Researcher: The target is a Pseudomonadota protein listed as glutathione peroxidase, possibly just one domain. Its sequence: MNDITQLPPFPDRLSVDPRSPYYNAAVLEHDVGIKLDNKERINVEEYCISEGWIKVAAGKARDRKGNPMTIKVKGKVEPFYR

The starting antibody Fv, numbered sequentially along each chain: VH: EVQLQQSGAELVRAGSSVKMSCKASGYTFTDYDMNWVKQRPGQGLEWIGYIDPEDGDIKYNEKFKGKTTLTVDKSSSTAYMQLRSLTSEDSAVYFCARNLNADGVMMFGYWGQGTTLTVSS VL: DIQMTQTTSSLSASLGDRVTISCRASQDISLLLNWYQQKPDGTVKLLIYYNDILESGVPSRFSGSGSGTDYSLTISNLEQEDIATYFCQQSYISSTTFGGGTKLEIK

Predicted complex (target, then binder):
């Protein structure tokens, strides 16, 4: 078993997409949760604390180029480790 | 302020066609899909289809393929819906509706006032 | 297609009551559930999107809840202006569908 390691601090902006400049493997290797306005949200693909939004997956919806769609939701963002 | 102003009520004979309009203002017309929704008297809402004003791309509900034609005029920021071969089943209120965001997700954030169509025999 | 079912077609309640309107999807729609209000004059507006997010200008007495296939809209402290028909809608797939509506009347 590895030693207990310190949890990395949450960045201001984080994306689960490895192609994003906001991808952070060190954070994402842990079990990350997101609260928006003090309520936990699932299906979160990206957040930004300073701009105050999250992006959630839009189910199976795709744009006309076949890319996954997301819904941007504004509010107070608080990431946490479970 | 986003506004969708629809054309006035129509009374038309069965077997004919009708074309109704939805004039948009308060936003960039070409950035958002325009949806159309049908409501028969005392009934629920049915999505008809959308048109992307940028390039004219259309998706129809299968139920309305062959019945409807969606078009836009970019210069006047106006969307149009034509219904053909009218029957009494086409008597309804028709709404235009814009998505809440430009992301294509179908959450209808803005609605026109509706156009009432009455089809007579 | 995904069928949306509102089994209660009409509902009668008193001013100040708490009212809950139910909506069921024929499959899991993963919180992609929206609520609309249609006033008696026929005007339609978005109340709630993504299950429980209030659209701008919607009073806090409106709330949404649910998951999977089962969703509900709750109106607390019912007011006269809340006389309307309420529709749910799934936006989980591009062929979006609405529930049949629940007409709310105040006795």
């Amino acid at each position: 078993m590895n030693d207990i390691t310190q949890l990395p601090p949450f960045p201001d902006r984080l994306s689960v997409d490895p192609r994003s400049p906001y991808y952070n493997a060190a954070v994402l290797e842990h079990d990350v949760g997101i609260k928006l306005d003090n309520k936990e949200r699932i299906n979160v693909e990206e957040y930004c604390i300073s701009e105050g939004w999250i992006k959630v997956a839009a189910g199976k919806a795709r744009d006309r180029k076949g890319n996954p769609m997301t819904i941007k939701v504004k509010g107070k963002v608080e990431p946490f480790y479970r | 302020e986003v506004q969708l102003q629809q054309s006035g009520a129509e009374l038309v004979r069965a077997g004919s066609s009708v074309k109704m309009s939805c004039k948009a203002s308060g936003y960039t017309f070409t950035d958002y899909d325009m949806n159309w929704v049908k409501q028969r008297p005392g009934q629920g809402l049915e999505w008809i289809g959308y048109i992307d004003p940028e390039d004219g791309d259309i998706k129809y509900n299968e139920k309305f393929k062959g019945k409807t034609t969606l078009t836009v005029d970019k210069s006047s920021s106006t969307a149009y819906m034509q219904l053909r071969s009218l029957t009494s089943e086409d008597s309804a209120v028709y709404f235009c509706a814009r998505n809440l965001n430009a992301d294509g997700v179908m959450m209808f954030g803005y609605w026109g006032q509706g156009t009432t169509l009455t089809v007579s025999s | 297609d995904i069928q949306m079912t509102q089994t209660t077609s009409s509902l009668s309640a008193s001013l100040g009551d708490r009212v809950t309107i139910s909506c069921r999807a024929s499959q899991d729609i993963s919180l992609l559930l929206n609520w609309y209000q249609q006033k008696p004059d026929g005007t339609v507006k978005l109340l709630i999107y993504y299950n429980d997010i209030l659209e701008s200008g919607v009073p806090s007495r409106f709330s949404g809840s649910g998951s999977g296939t089962d969703y509900s809209l709750t109106i607390s402290n019912l007011e006269q202006e809340d006389i309307a028909t309420y529709f749910c809608q799934q936006s989980y797939i591009s062929s979006t569908t609405f529930g049949g509506g629940t007409k709310l009347e105040i006795k």

What is the site like?

Modeller: Strands present hydrophobic Val56, Ile71 and Val73, while loops carry basic Lys39, Arg41, Lys60 and Arg64. Nothing here is measured: structures are predicted, and each effect is judged from the computed interface. Every candidate is compared with the incumbent, the best design so far.

Researcher: VL Glu55, in CDR-L2, has no steady target contact. How would Glu55Gln change engagement?

Modeller: Predicted engagement is about unchanged, so the incumbent stays. Gln55 makes no steady contact either. Some contacts rearrange elsewhere, but this charge seems dispensable.

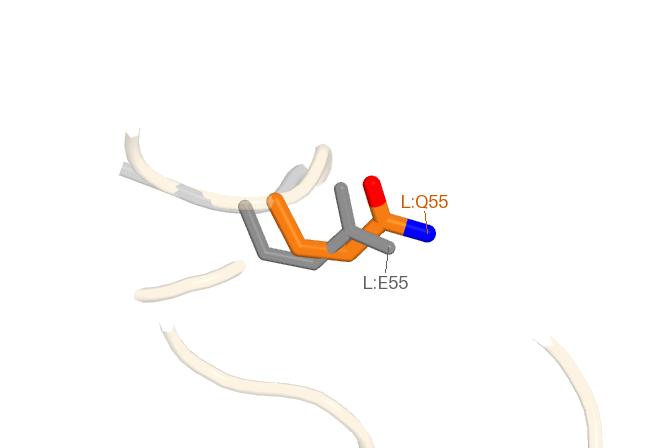
VL Glu55Gln, with no target residue near enough to draw; close-ups show old side chains gray, new ones orange and target residues blue. These views use one predicted model apiece and draw its polar contacts as dashes; only those that persist from model to model count as bonds in the text.

Researcher: VL Leu32 rests against target Ala58. VL Tyr92 lies along Gly59 and Lys60, with a backbone hydrogen bond to the latter. Is binding gained or reduced with Leu32Lys plus Tyr92Phe?

Modeller: Greatly reduced, in the prediction, with no reliable placement. Lysine may suit a nonpolar contact poorly, but this pair cannot separate the effects.

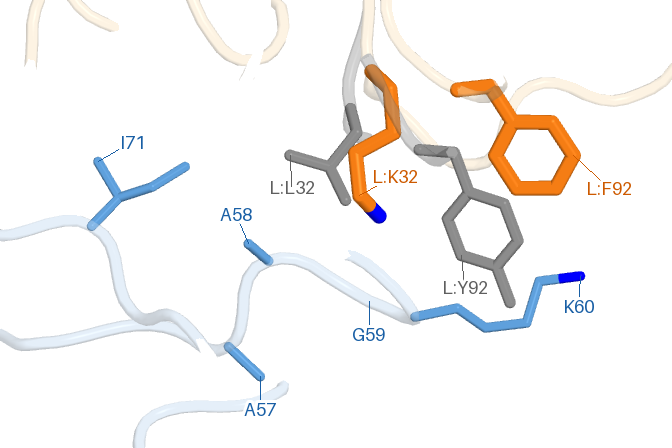
VL Leu32Lys and Tyr92Phe beside target Ala58, Gly59, Lys60 and Ile71.

Researcher: VL Ser30 grazes target Asn43, and VL Asp52 forms salt bridges with Lys39 and Arg41. Does Ser30Asp with Asp52Ala improve, impair or maintain binding?

Modeller: It is predicted to improve it, making this the incumbent. Ala52 loses the bridges, and Asp30 brushes target Ala58, Gly59 and Lys60. The pose shifts: VH Asp33 and Tyr50 engage Arg64, and VH Asn101 meets Lys72. An acid near Lys60 may help, though neither replacement is isolated.

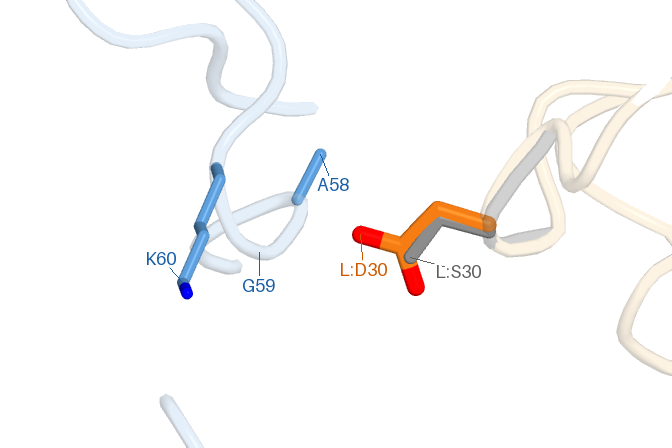
VL Ser30Asp near target Ala58, Gly59 and Lys60, with the old binder overlaid on the new pose.

Researcher: VH Tyr50, in CDR-H2, now leans on target Arg64. What would Tyr50Asp do to engagement?

Modeller: It weakens modelled engagement and is dropped. Asp50 forms a salt bridge with Arg64, but VH Asn101 leaves Lys72. With VH Asp33 already pairing with that arginine, a ring may be worth more than another acid.

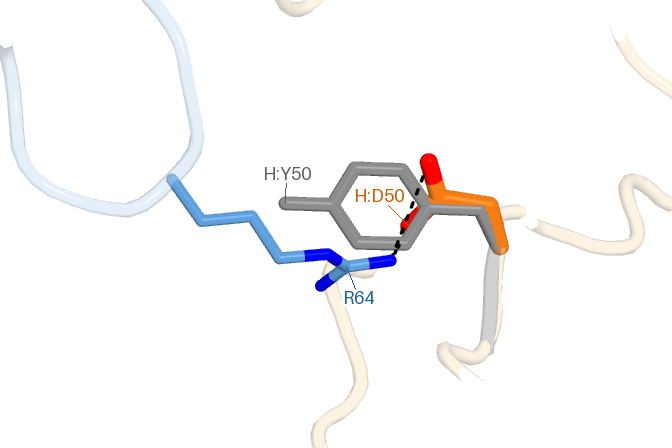
VH Tyr50Asp at target Arg64, with the old binder overlaid on the new pose.

Researcher: VH Met107, in CDR-H3, sits against target Ile71. Any gain or reduction with Met107Phe?

Modeller: Neither is predicted, so methionine stays. Phe107 also covers Ile71, suggesting that either large hydrophobic side chain serves.

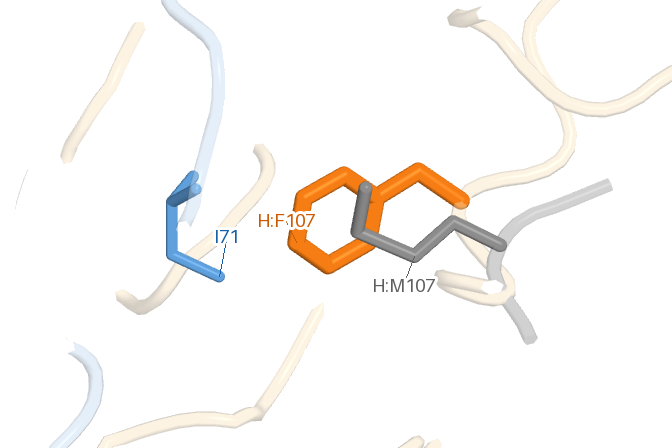
VH Met107Phe beside target Ile71.

Researcher: VL Tyr50, in CDR-L2, contacts target Ala58 and Ile71. What is your estimate for Tyr50Met?

Modeller: Predicted binding is severely impaired, and no dependable pose emerges. Flexible methionine may be a poor substitute for a broad, rigid ring.

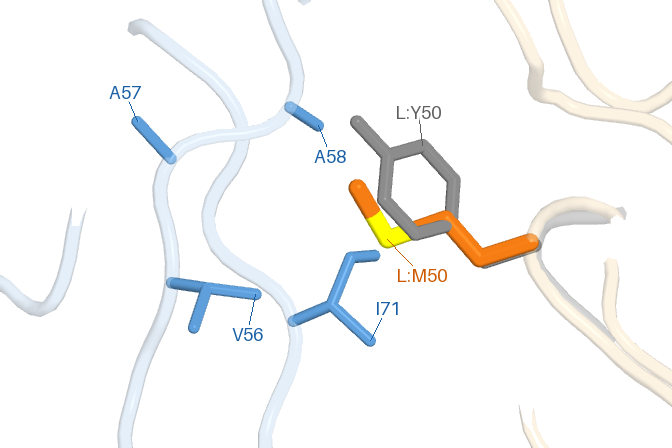
VL Tyr50Met near target Val56, Ala57, Ala58 and Ile71.

Researcher: VL Leu31, in CDR-L1, has no lasting contact in the incumbent. How would Leu31Lys affect engagement?

Modeller: It strengthens computed engagement and is carried forward. Lys31 has no lasting contact either, so the contacts don't explain the gain.

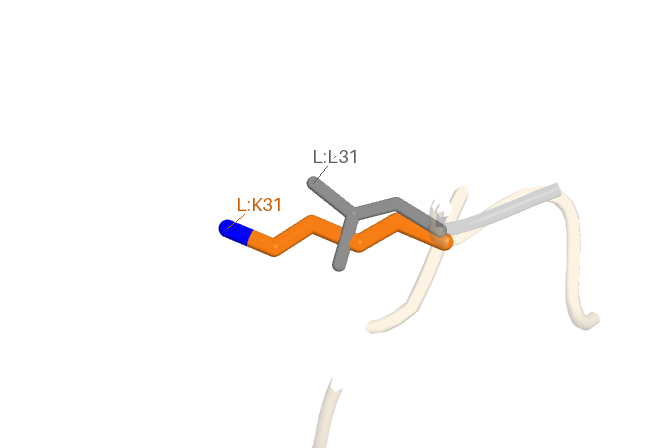
VL Leu31Lys, with no target residue near enough to draw.

Researcher: Back to VH Met107, against target Ile71. Is binding gained or reduced with Met107Val?

Modeller: Sharply reduced, by the prediction, with the placement uncertain. Valine is hydrophobic but short and branched, so it probably lacks the reach of methionine and phenylalanine.

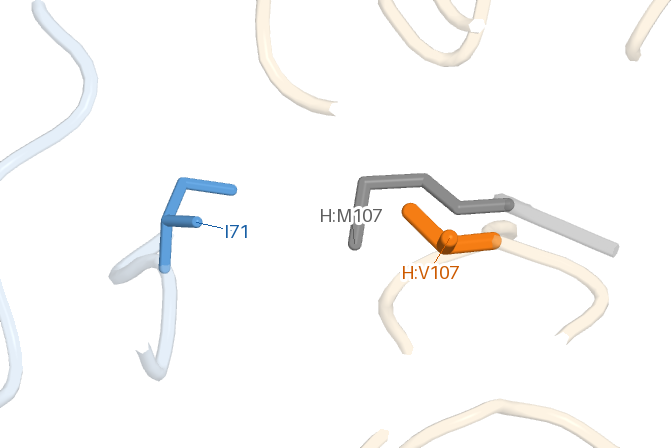
VH Met107Val beside target Ile71.

Researcher: VL Tyr92, in CDR-L3, now rests on target Ala61. Would Tyr92Asn improve, impair or maintain binding?

Modeller: The prediction is a large impairment. Asn92 holds no steady contact, and VL Leu32 comes off Ala58. A small polar side chain apparently cannot cover this loop.

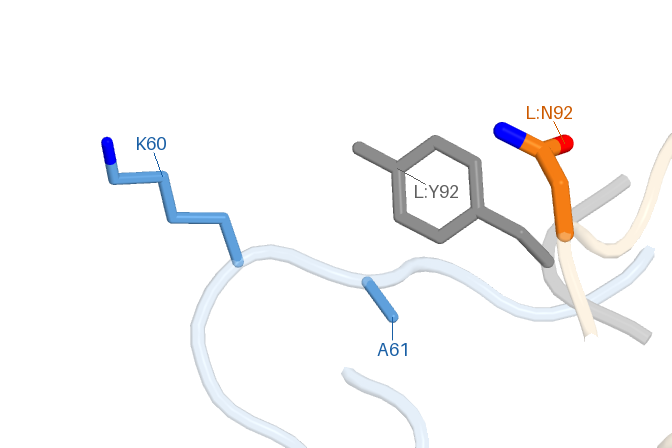
VL Tyr92Asn near target Lys60 and Ala61.

Researcher: And VL Tyr92Phe alone, at that same Ala61 contact: how would engagement change?

Modeller: It is expected to weaken, so tyrosine stays. Phe92 still touches Ala61. That implicates the missing hydroxyl, although the contacts reveal no partner for it.

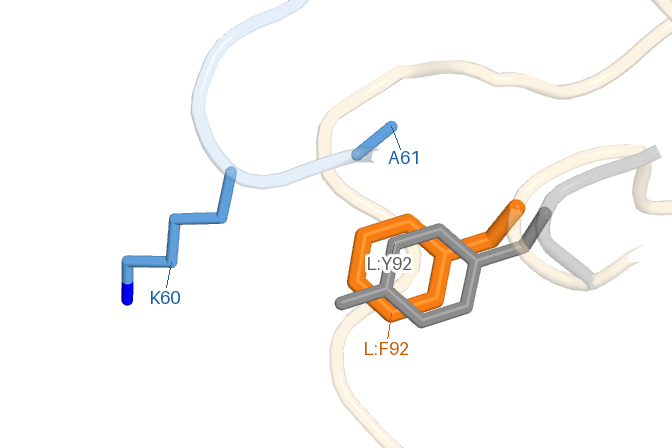
VL Tyr92Phe near target Lys60 and Ala61.

Researcher: VL Tyr50 lies against target Ala58 and Ile71. Gain or reduction with Tyr50Phe?

Modeller: Neither; modelled binding is about level and the incumbent stands. Phe50 keeps those contacts and adds Val56. Given the methionine result, the ring seems to matter here more than the hydroxyl.

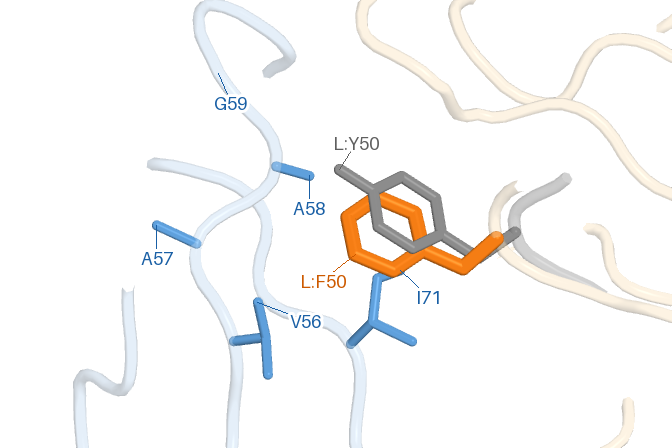
VL Tyr50Phe among target Val56, Ala57, Ala58, Gly59 and Ile71.

Researcher: VL Ala52 has no steady partner. What do you estimate for Ala52Asp, restoring the starting residue?

Modeller: Predicted binding improves, and this becomes the incumbent. Asp52 again bridges to target Lys39 and Arg41, and VH Val105 regains Ile71. Charge pairing probably helps, which suggests the earlier double replacement succeeded despite losing this acid.

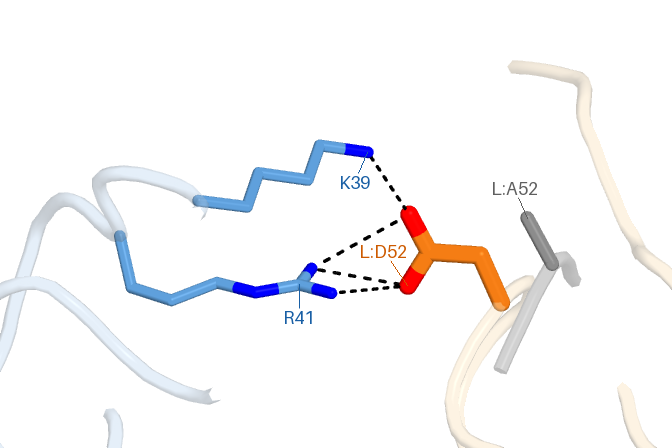
VL Ala52Asp beside target Lys39 and Arg41.

Researcher: VL Tyr92 still contacts target Ala61. How would Tyr92Leu alter engagement?

Modeller: It weakens in the model and is set aside. Leu92 touches Lys60 instead, while VL Leu32 moves from Met69 and Ile71 to Ala61. Hydrophobicity alone seems insufficient, since tyrosine outdoes leucine and phenylalanine as well as asparagine.

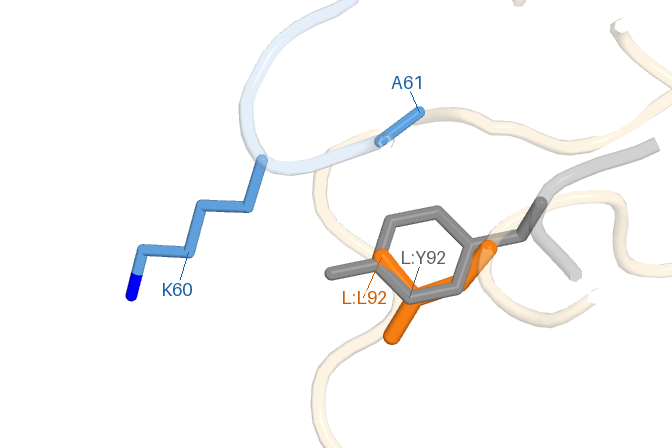
VL Tyr92Leu near target Lys60 and Ala61.

Researcher: VH Gly104, in CDR-H3, makes no persistent contact. Is binding gained or reduced with Gly104Ile?

Modeller: A steep reduction is predicted, without a trustworthy pose. The loop may need glycine's backbone freedom or lack room for a branched side chain.

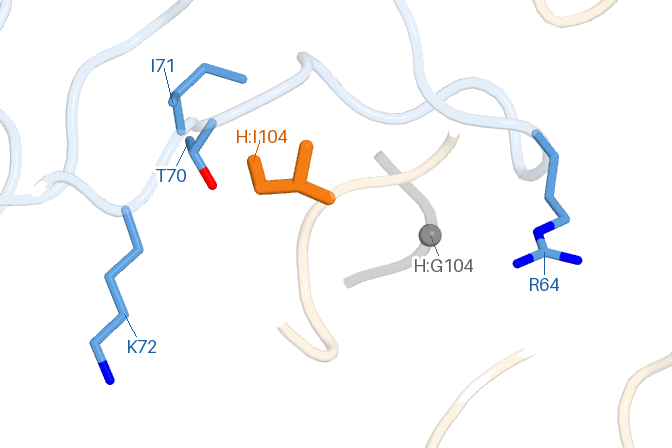
VH Gly104Ile overlaid on the earlier pose, near target Arg64, Thr70, Ile71 and Lys72.

Researcher: VL Asp30 now touches target Gly59 and hydrogen-bonds to the Lys60 backbone. Your estimate for Asp30Tyr?

Modeller: Computed binding is heavily impaired. Tyr30 lies against Gly59 and Lys60, but the hydrogen bond is gone. Added bulk evidently fails to compensate for a small acceptor beside a basic loop.

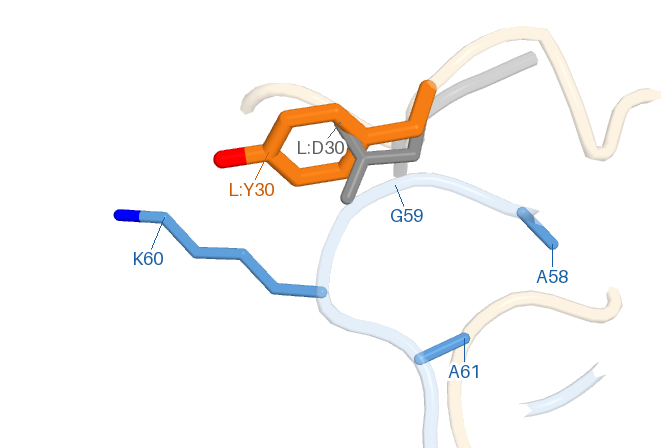
VL Asp30Tyr near target Ala58, Gly59, Lys60 and Ala61.

Researcher: VH Asp103 skims target Thr70 and Lys72, while VL Tyr50 covers Val56 and Ile71. How would VH Asp103Ser with VL Tyr50Ala change engagement?

Modeller: Predicted engagement weakens greatly. Ser103 hydrogen-bonds to the Thr70 backbone, but Ala50 hardly reaches Ile71, and VL Leu32 and Tyr92 lose contacts. Removing the ring is a plausible cause, given Tyr50Met, though the replacements are not separated.

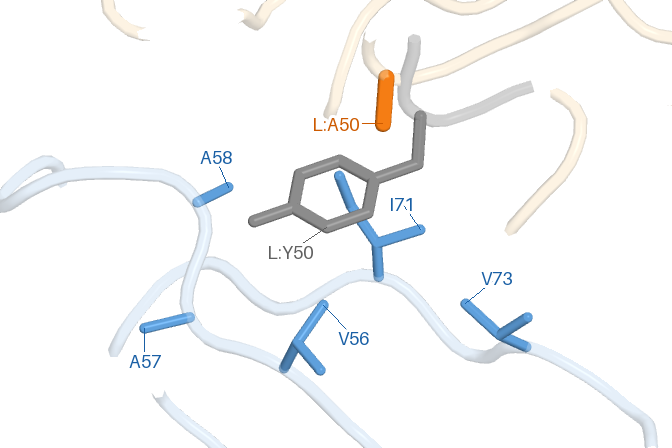
VL Tyr50Ala near target Val56, Ala57, Ala58, Ile71 and Val73.

Researcher: Which design is best overall?

Modeller: The one carrying VL Ser30Asp and Leu31Lys, with Asp52 restored. It is predicted to be far better than the start, with moderate confidence in the interface. Its sequence: VH: EVQLQQSGAELVRAGSSVKMSCKASGYTFTDYDMNWVKQRPGQGLEWIGYIDPEDGDIKYNEKFKGKTTLTVDKSSSTAYMQLRSLTSEDSAVYFCARNLNADGVMMFGYWGQGTTLTVSS VL: DIQMTQTTSSLSASLGDRVTISCRASQDIDKLLNWYQQKPDGTVKLLIYYNDILESGVPSRFSGSGSGTDYSLTISNLEQEDIATYFCQQSYISSTTFGGGTKLEIK

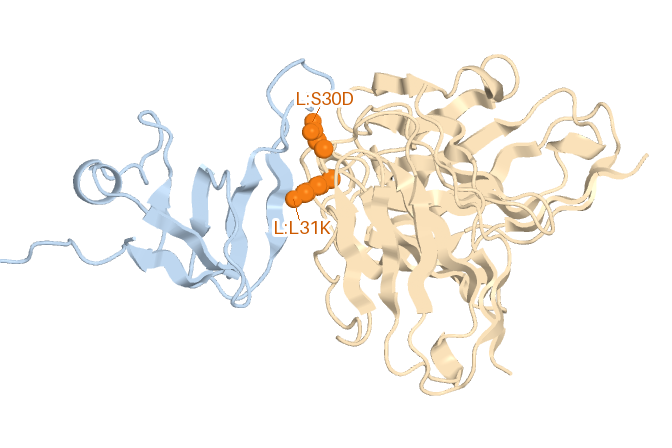
The final complex, target pale blue and binder pale orange, with side chains that differ from the start as orange spheres.

Researcher: What does this target want from a binder?

Modeller: The predictions favor hydrophobic cover around target Ile71: an aromatic ring at VL position 50 and methionine or phenylalanine at VH 107, supported by VL Leu32 and VH Val105. VL Tyr49 and Ile53 extend that cover to Val73.

Around it, they favor well-placed acids: VL Asp30 at the Lys60 backbone, VL Asp52 at Lys39 and Arg41, and VH Asp33 at Arg64, accompanied by VH Tyr50. They also prefer tyrosine at VL 92, against Ala61, and, for unclear reasons, lysine at VL 31.

They argue against shrinking the central hydrophobic side chains, trading a packing ring for another acid at Arg64, or adding bulk at VL Asp30 or VH Gly104.